# Substitutions in a minibinder against a SleB domain protein

The target is Cell wall hydrolase SleB domain-containing protein.

Target sequence: MMDINTLDLNMTCYAHAAYHEAGTQQEIIAVFNVIRNRIKAGYGKDSCEVVYANGQFQGITDANHEEVDQKRYLQIKSLAVDVIHFNKYHNPIGKKLHFYDDSISTPQGWKNCNTKIGRLIFCE

Starting binder sequence: DEDEEFLEAFRAEFRRIAETLSPRQQRRFQRRFLFLYLNFKIMLRIARRAPPEQGRRMRRQLRRAFRRDAFRLIERISRED

Structure prediction before any mutation:
Amino acid sequence: MMDINTLDLNMTCYAHAAYHEAGTQQEIIAVFNVIRNRIKAGYGKDSCEVVYANGQFQGITDANHEEVDQKRYLQIKSLAVDVIHFNKYHNPIGKKLHFYDDSISTPQGWKNCNTKIGRLIFCE
Amino acid sequence: DEDEEFLEAFRAEFRRIAETLSPRQQRRFQRRFLFLYLNFKIMLRIARRAPPEQGRRMRRQLRRAFRRDAFRLIERISRED
């Protein structure tokens, strides 16, 4: 059984990933589900392993150390509790594991990039 | 409720400590303390929905961590100037 301090850290790592990757609540919920899907797929045993693996989430460390908008960050963390711990929201991306934003073309080799939520495009 | 009694007692202690800080230190402490306080409230939502015995243990753990982190914060801010 996971203790409350480990839960706190896990929710923190979800929030760190979404803080710089997503702007809207829809996008944030989708990013949380990518992380949960990656845990289920064996990328790491918890959100912190998934999030802090080299090159997976850009800018997360900066959010921890400097000019973090604390109100927005805590709103995102509260949402992580709702999405991940309480399961209050439908998973909008199925089992998809990857995403990119619509400012670039679909990365070579990525498959089934057919789910768009806000500016983010989700792939297998 | 025990969580409200804890917060009330700690707020009184915090007020006395904050009065010994410079105005700049008080602003830094207040911002960082608000973060700790709001995070504590977020995590209480999990503890309040847990089974009673588990929830009580979670609340004790959260209160202990919050108090520790708040006093460490005071120490850090006192050293920064």

All structures and binding changes described here are computed predictions, not experimental observations.

## The surface around target Ile4 and the binder's outlying positions

Problem: In which direction does affinity for the target move with the binder substitutions Ile46Val/Gln61Met?

Solution: Nowhere; predicted affinity stays about level. On binder helix 2, Ile46 packs against target Ile4, Val81 and His85, while the smaller valine touches Ile4, Leu7 and His85. On helix 3, Met61 keeps the glutamine's contact with target Ile4 and adds Asp3. Both new side chains are nonpolar and plausibly cover this patch about as well. The starting design remains the baseline.

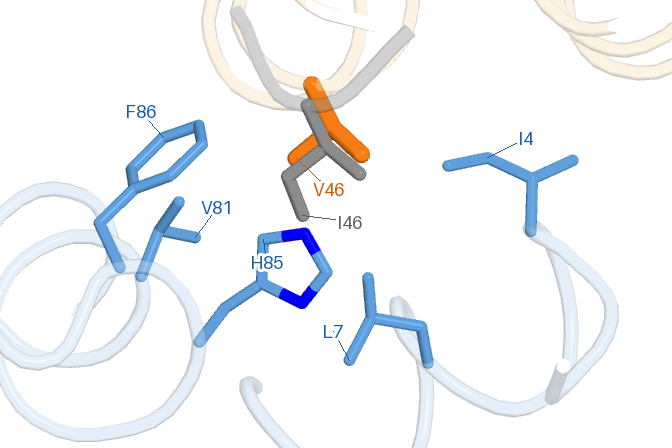
Ile46Val beside target Ile4, Leu7, Val81, His85 and Phe86, with the old side chain gray, the new one orange and target residues blue. Here and below, any dashes link polar atoms that lie close in one sampled model; only those that persist from model to model count as bonds in the text.

Problem: Phe10Ala would impair recognition of the target. True?

Solution: Not true; recognition is predicted to improve. Neither side chain at this helix 1 position touches the target steadily. Binder Arg45 no longer sits near the like-charged target Lys88, but that also happens in the previous mutant without benefit, so the contacts do not explain the gain. Phe10Ala is carried forward as the new baseline.

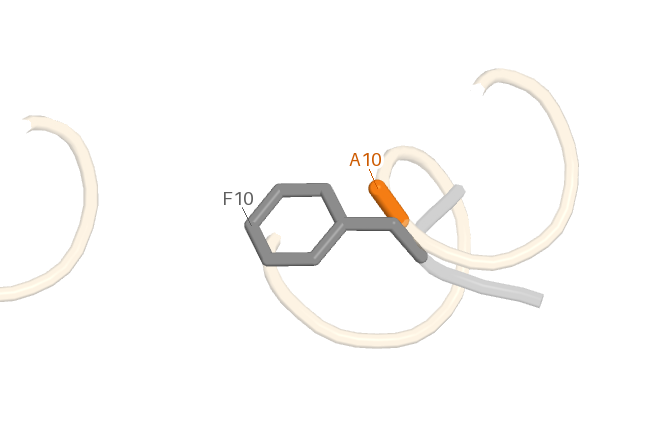
Phe10Ala, with no target residue near enough to draw.

Problem: What does Met58Leu do to the binder's affinity for the target?

Solution: Nothing meaningful; computed affinity holds steady. Methionine and leucine both rest against target Ile4 from helix 3, and either hydrophobic side chain seems adequate. Binder Gln61 gains contact with target Asp3 and a hydrogen bond to the Ile4 backbone, while binder Ile46 loses touch with Ile4. The baseline keeps Met58.

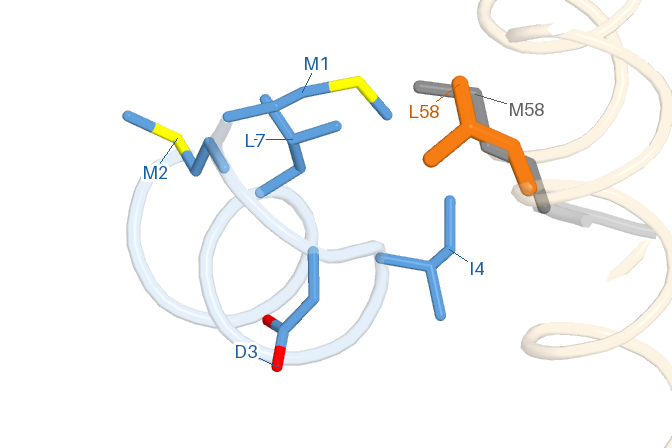
Met58Leu beside target Met1, Met2, Asp3, Ile4 and Leu7.

Problem: For binding to the target, is the Glu53Gly mutant an upgrade or a downgrade?

Solution: Neither; it is predicted to be a sideways move. Position 53 on helix 3 has no lasting target contact before or after, which may be why losing its charge matters little. The substitution is not kept.

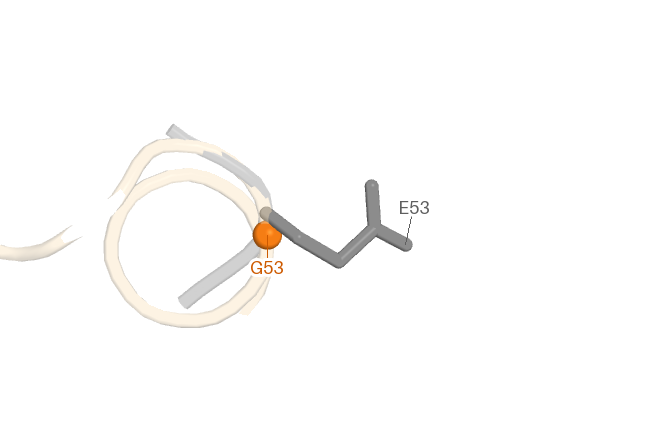
Glu53Gly, with no target residue close enough to show.

## The central helix and the edge at target Met1

Problem: Would Asn39Pro likely compromise the binder's hold on the target?

Solution: Yes; the modelled hold is far weaker. Binder Asn39, on helix 2, hydrogen-bonds to target Asp8 and Lys77, whereas proline only leans against target Leu74. Proline also lacks the backbone NH that a helix relies on, so lost polar bonds and helix distortion may both contribute. Asn39 stays.

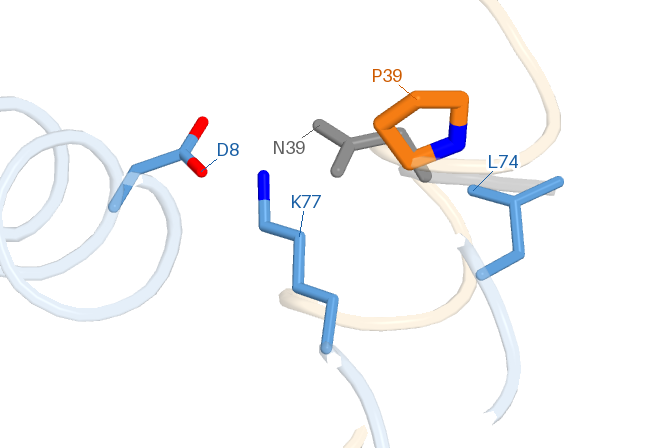
Asn39Pro with target Asp8, Leu74 and Lys77.

Problem: What is the expected binding outcome of Gln54Glu?

Solution: Binding is expected to be about the same. Glutamate has nearly the shape of glutamine, and both touch target Met1 from helix 3. The added charge forms no salt bridge, and the baseline stands.

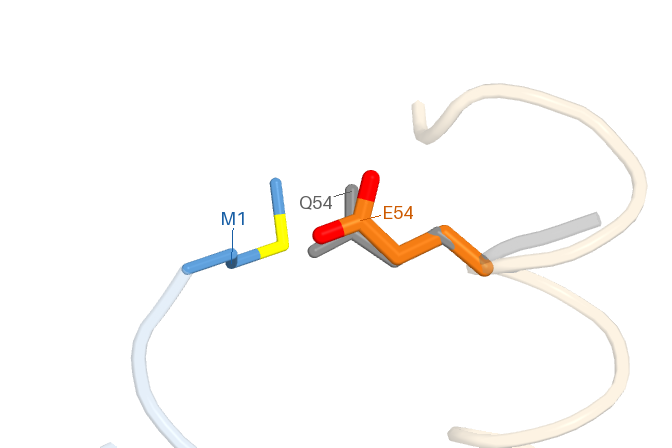
Gln54Glu next to target Met1.

Problem: In which direction does affinity move with Arg32His/Ile46Lys?

Solution: Sharply downward, by prediction. In the baseline, binder Arg32 forms a salt bridge with target Glu66, and binder Ile46 sits against target Ile4, Val81 and His85. The mutant cannot be placed reliably on the target, so its contacts are unknown. A charged lysine probably suits that largely nonpolar patch poorly, and histidine may not sustain the salt bridge, but the effects cannot be separated. Both substitutions are dropped.

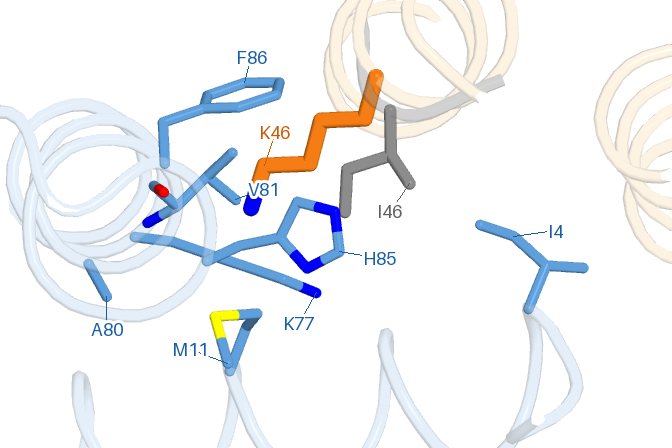
Ile46Lys laid onto the baseline pose, among target residues including Ile4, Val81, His85 and Phe86.

Problem: Ile42Asp/Arg49Ser would impair recognition of the target. True?

Solution: True; predicted recognition suffers. On helix 2, Ile42 lies against target Leu74 and Ser78. Aspartate keeps Ser78 and hydrogen-bonds to it but gives up Leu74. Binder Ser49 touches target Phe86 as the arginine does, and binder Arg45 gains a hydrogen bond to the target Ser78 backbone. The new bonds may not repay the lost hydrophobic packing, though either substitution could be responsible. Neither is kept.

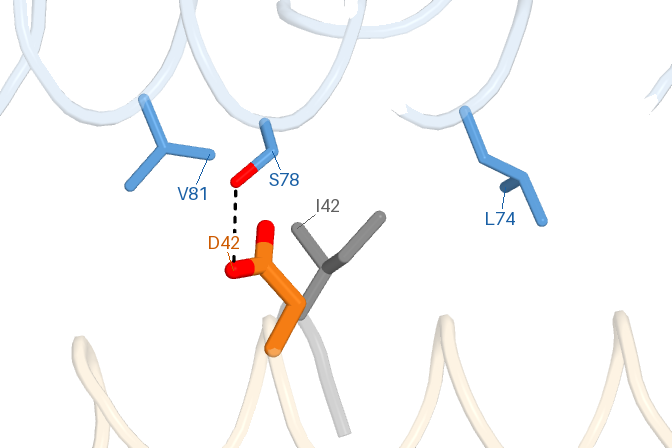
Ile42Asp with target Leu74, Ser78 and Val81.

## The interface margins

Problem: What does Ile77Val do to the binder's affinity?

Solution: Very little; predicted affinity is steady. This helix 3 position has no stable target contact with either residue, so trimming one carbon leaves the interface much as it is. The baseline keeps Ile77.

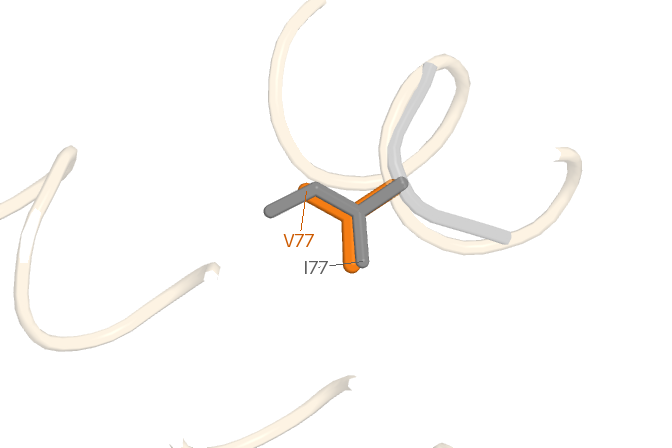
Ile77Val, with no target residue within drawing range.

Problem: Is the Tyr37Thr/Gln54Glu mutant an upgrade or a downgrade for binding?

Solution: Neither; modelled binding is comparable. Binder position 37 lies on helix 2 but engages the target steadily with neither side chain. Glu54 this time loses contact with target Met1. Elsewhere, binder Arg28 forms a salt bridge with target Glu66, and binder Ile46 reaches target Leu7. These shifts bring no net gain, and the baseline stands.

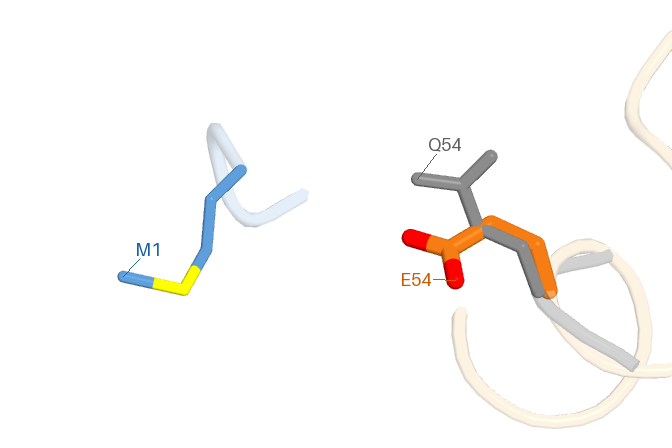
Gln54Glu in the double mutant, shown with target Met1.

Problem: Would Gln54Asp likely compromise the binder's hold?

Solution: Unlikely; the hold is predicted to stay the same. The shorter aspartate still reaches target Met1, which binder Met58 now touches too, and binder Phe35 picks up target His65. Position 54 appears to accept an amide or an acid equally. The baseline keeps Gln54.

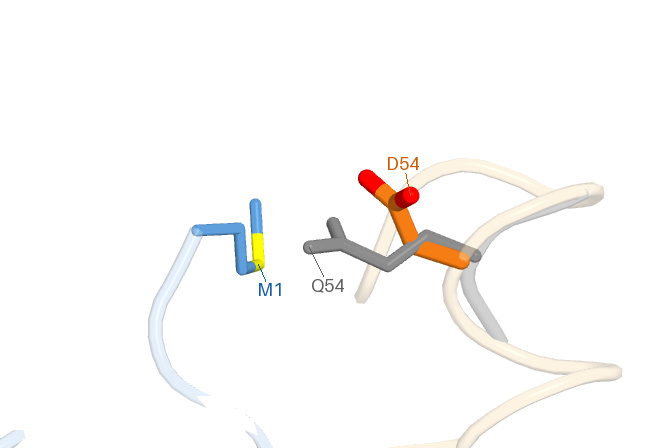
Gln54Asp next to target Met1.

## The binding face of helix 2

Problem: What is the expected binding outcome of Arg32Gln/Asn39Phe?

Solution: Greatly diminished binding is expected. No trustworthy bound arrangement emerges, so only the old contacts offer clues. Neutral glutamine cannot reproduce the salt bridge from binder Arg32 to target Glu66. Bulky phenylalanine cannot make the hydrogen bonds from binder Asn39 to target Asp8 and Lys77. Either loss could matter, and both substitutions are discarded.

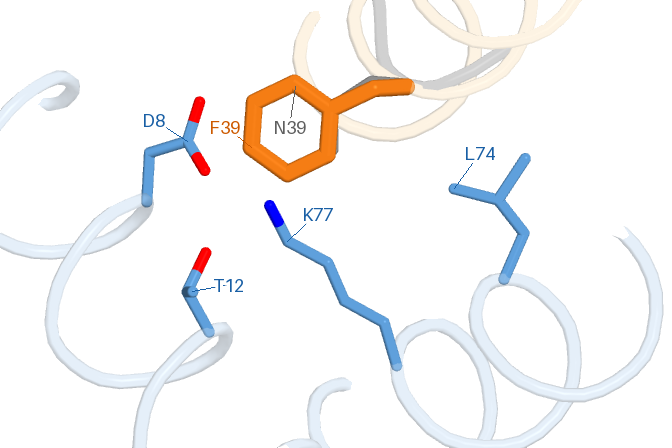
Asn39Phe laid onto the baseline pose, with target Asp8, Thr12, Leu74 and Lys77.

Problem: In which direction does affinity move with Arg31Thr/Met43Tyr?

Solution: Downward, in the prediction. Binder Arg31 only grazes target Gln70, and threonine has no steady contact. Binder Met43 nestles against target Ile4, Leu7 and Asp8. Tyrosine leaves Ile4, adds target Met11 and Lys77, and hydrogen-bonds to Asp8. Binder Ile42 gains target Lys77 and Val81, but binder Asn39 loses its bond to Asp8, and binder Ile46 and Gln54 part from target Ile4 and Met1, respectively. The rigid ring may unsettle its neighbors, although its effect is not isolated. The baseline stands.

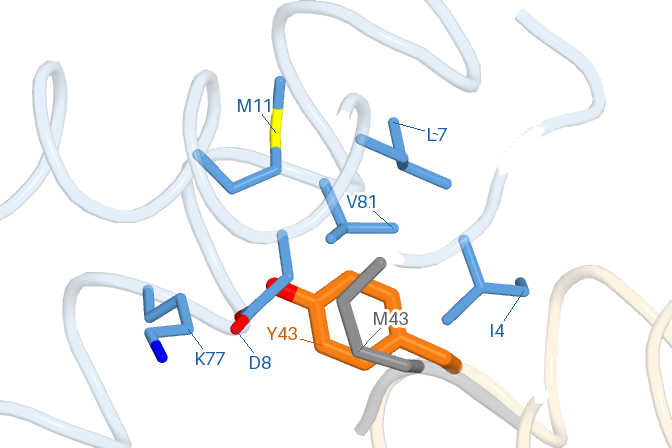
Met43Tyr among target Ile4, Leu7, Asp8, Met11, Lys77 and Val81.

Problem: Arg49Lys would impair recognition of the target. True?

Solution: Not true; computed recognition stays steady. Both long, positive side chains lie against target Phe86, plausibly through their aliphatic stems. Binder Arg45 again comes near the like-charged target Lys88, at no evident cost. Arg49 stays.

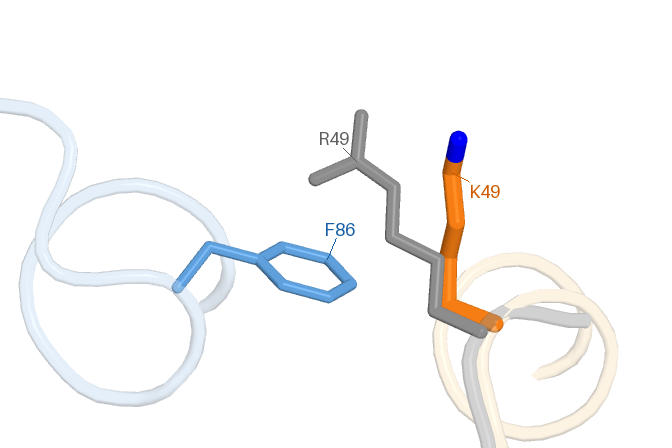
Arg49Lys beside target Phe86.

Problem: What does Leu38Pro do to the binder's affinity?

Solution: It lowers the predicted affinity. Leucine and proline both touch target Leu74, so the contact partner alone does not explain the loss. Proline probably strains helix 2 and offers less nonpolar surface. The baseline keeps Leu38.

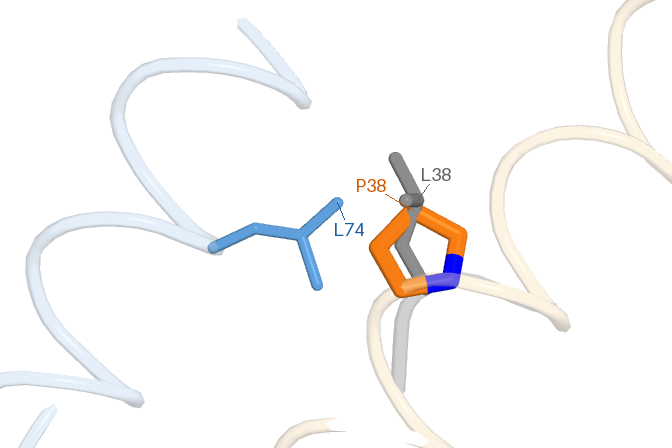
Leu38Pro beside target Leu74.

Problem: Is the Ile46Gln mutant an upgrade or a downgrade for binding?

Solution: A large predicted downgrade. Binder Ile46 fits against target Ile4, Val81 and His85, while the glutamine mutant has no dependable modelled position on the target. A polar amide probably pays heavily for shedding water here. A need for a nonpolar side chain also fits the earlier double mutants, where the one with valine is tolerated and the one with lysine is not. Ile46 stays.

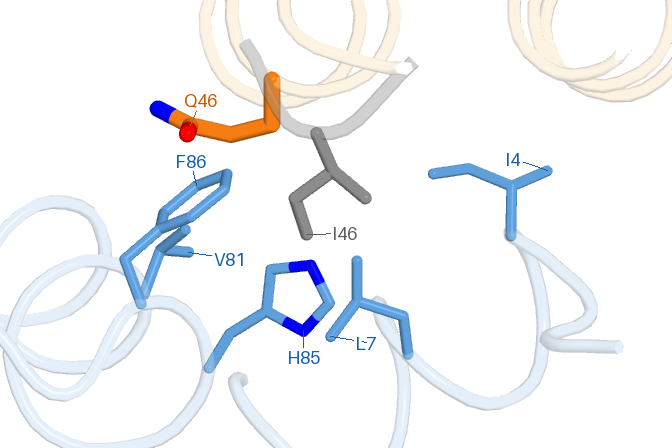
Ile46Gln with target Ile4, Leu7, Val81, His85 and Phe86.

Problem: Would Arg45Phe likely compromise the binder's hold?

Solution: Yes, and severely, according to the prediction. Binder Arg45 hydrogen-bonds to target Ser78 and forms a salt bridge with target Asp82. Phenylalanine loses both and instead meets target Phe86, as binder Ile46 now does too. The added packing apparently cannot replace a partner for the aspartate's charge. Arg45 stays.

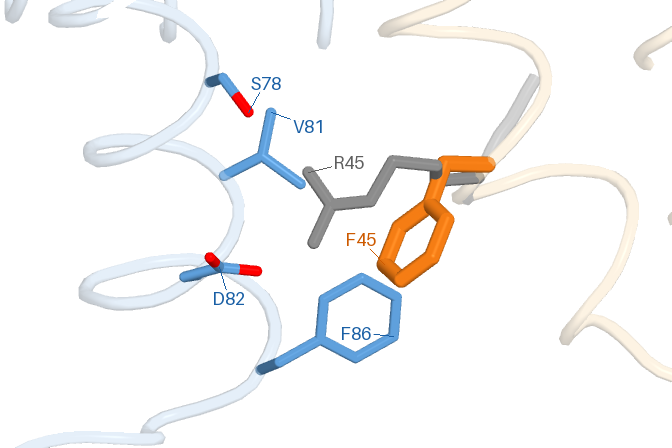
Arg45Phe with target Ser78, Val81, Asp82 and Phe86.

Problem: What is the expected binding outcome of Leu34Glu/Phe35Tyr?

Solution: Improved binding is expected. Binder position 34 has no steady target contact with either residue. Binder Phe35 packs against target Gln70, Tyr73 and Leu74, while tyrosine retains Gln70 and Leu74 and shows no new hydrogen bond. The contacts do not account for the gain. More polar side chains may suit partly exposed sites, but neither substitution can be credited alone. Both join the baseline.

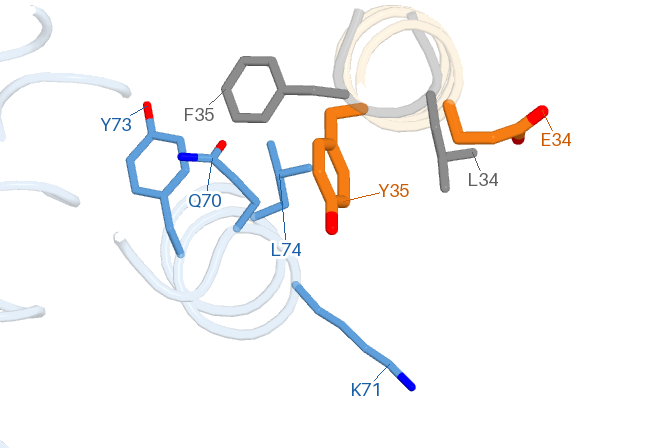
Leu34Glu/Phe35Tyr with target Gln70, Lys71, Tyr73 and Leu74.

## The whole interface

The best design carries Phe10Ala/Leu34Glu/Phe35Tyr and is predicted to bind far better than the starting design, with a confidently modelled interface.

Final binder sequence: DEDEEFLEAARAEFRRIAETLSPRQQRRFQRRFEYLYLNFKIMLRIARRAPPEQGRRMRRQLRRAFRRDAFRLIERISRED

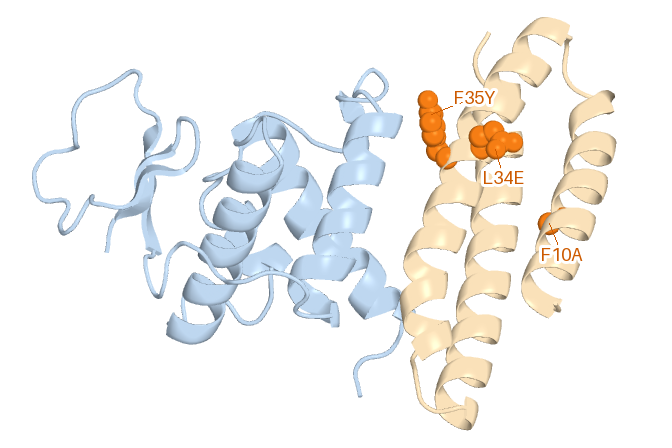
The whole final complex, with the target pale blue, the binder pale orange and side chains that differ from the start as orange spheres.

The predictions favor a binder whose helix 2 combines nonpolar packing with well-placed polar groups. Binder Tyr35, Leu38 and Ile42 gather around target Leu74. Binder Met43 covers target Ile4, Leu7 and Asp8, and a branched hydrophobic residue at binder position 46 meets target Ile4, Val81 and His85. Among these, binder Asn39 supplies an amide for target Asp8 and Lys77, and binder Arg45 supplies a positive, hydrogen-bonding group for target Asp82 and Ser78.

The margins are more permissive. Binder position 49 accepts arginine or lysine against target Phe86, and helix 3 positions 54, 58 and 61 tolerate the modest changes tried near target Met1 and Ile4. Positions away from the target can also matter, as Ala10 shows.

The predictions argue against proline in helix 2, a polar side chain at 46, and giving up the polar bonds of Asn39 or Arg45. On the weaker evidence of double mutants, they also favor avoiding an acid at 42 and a bulky aromatic ring at 43.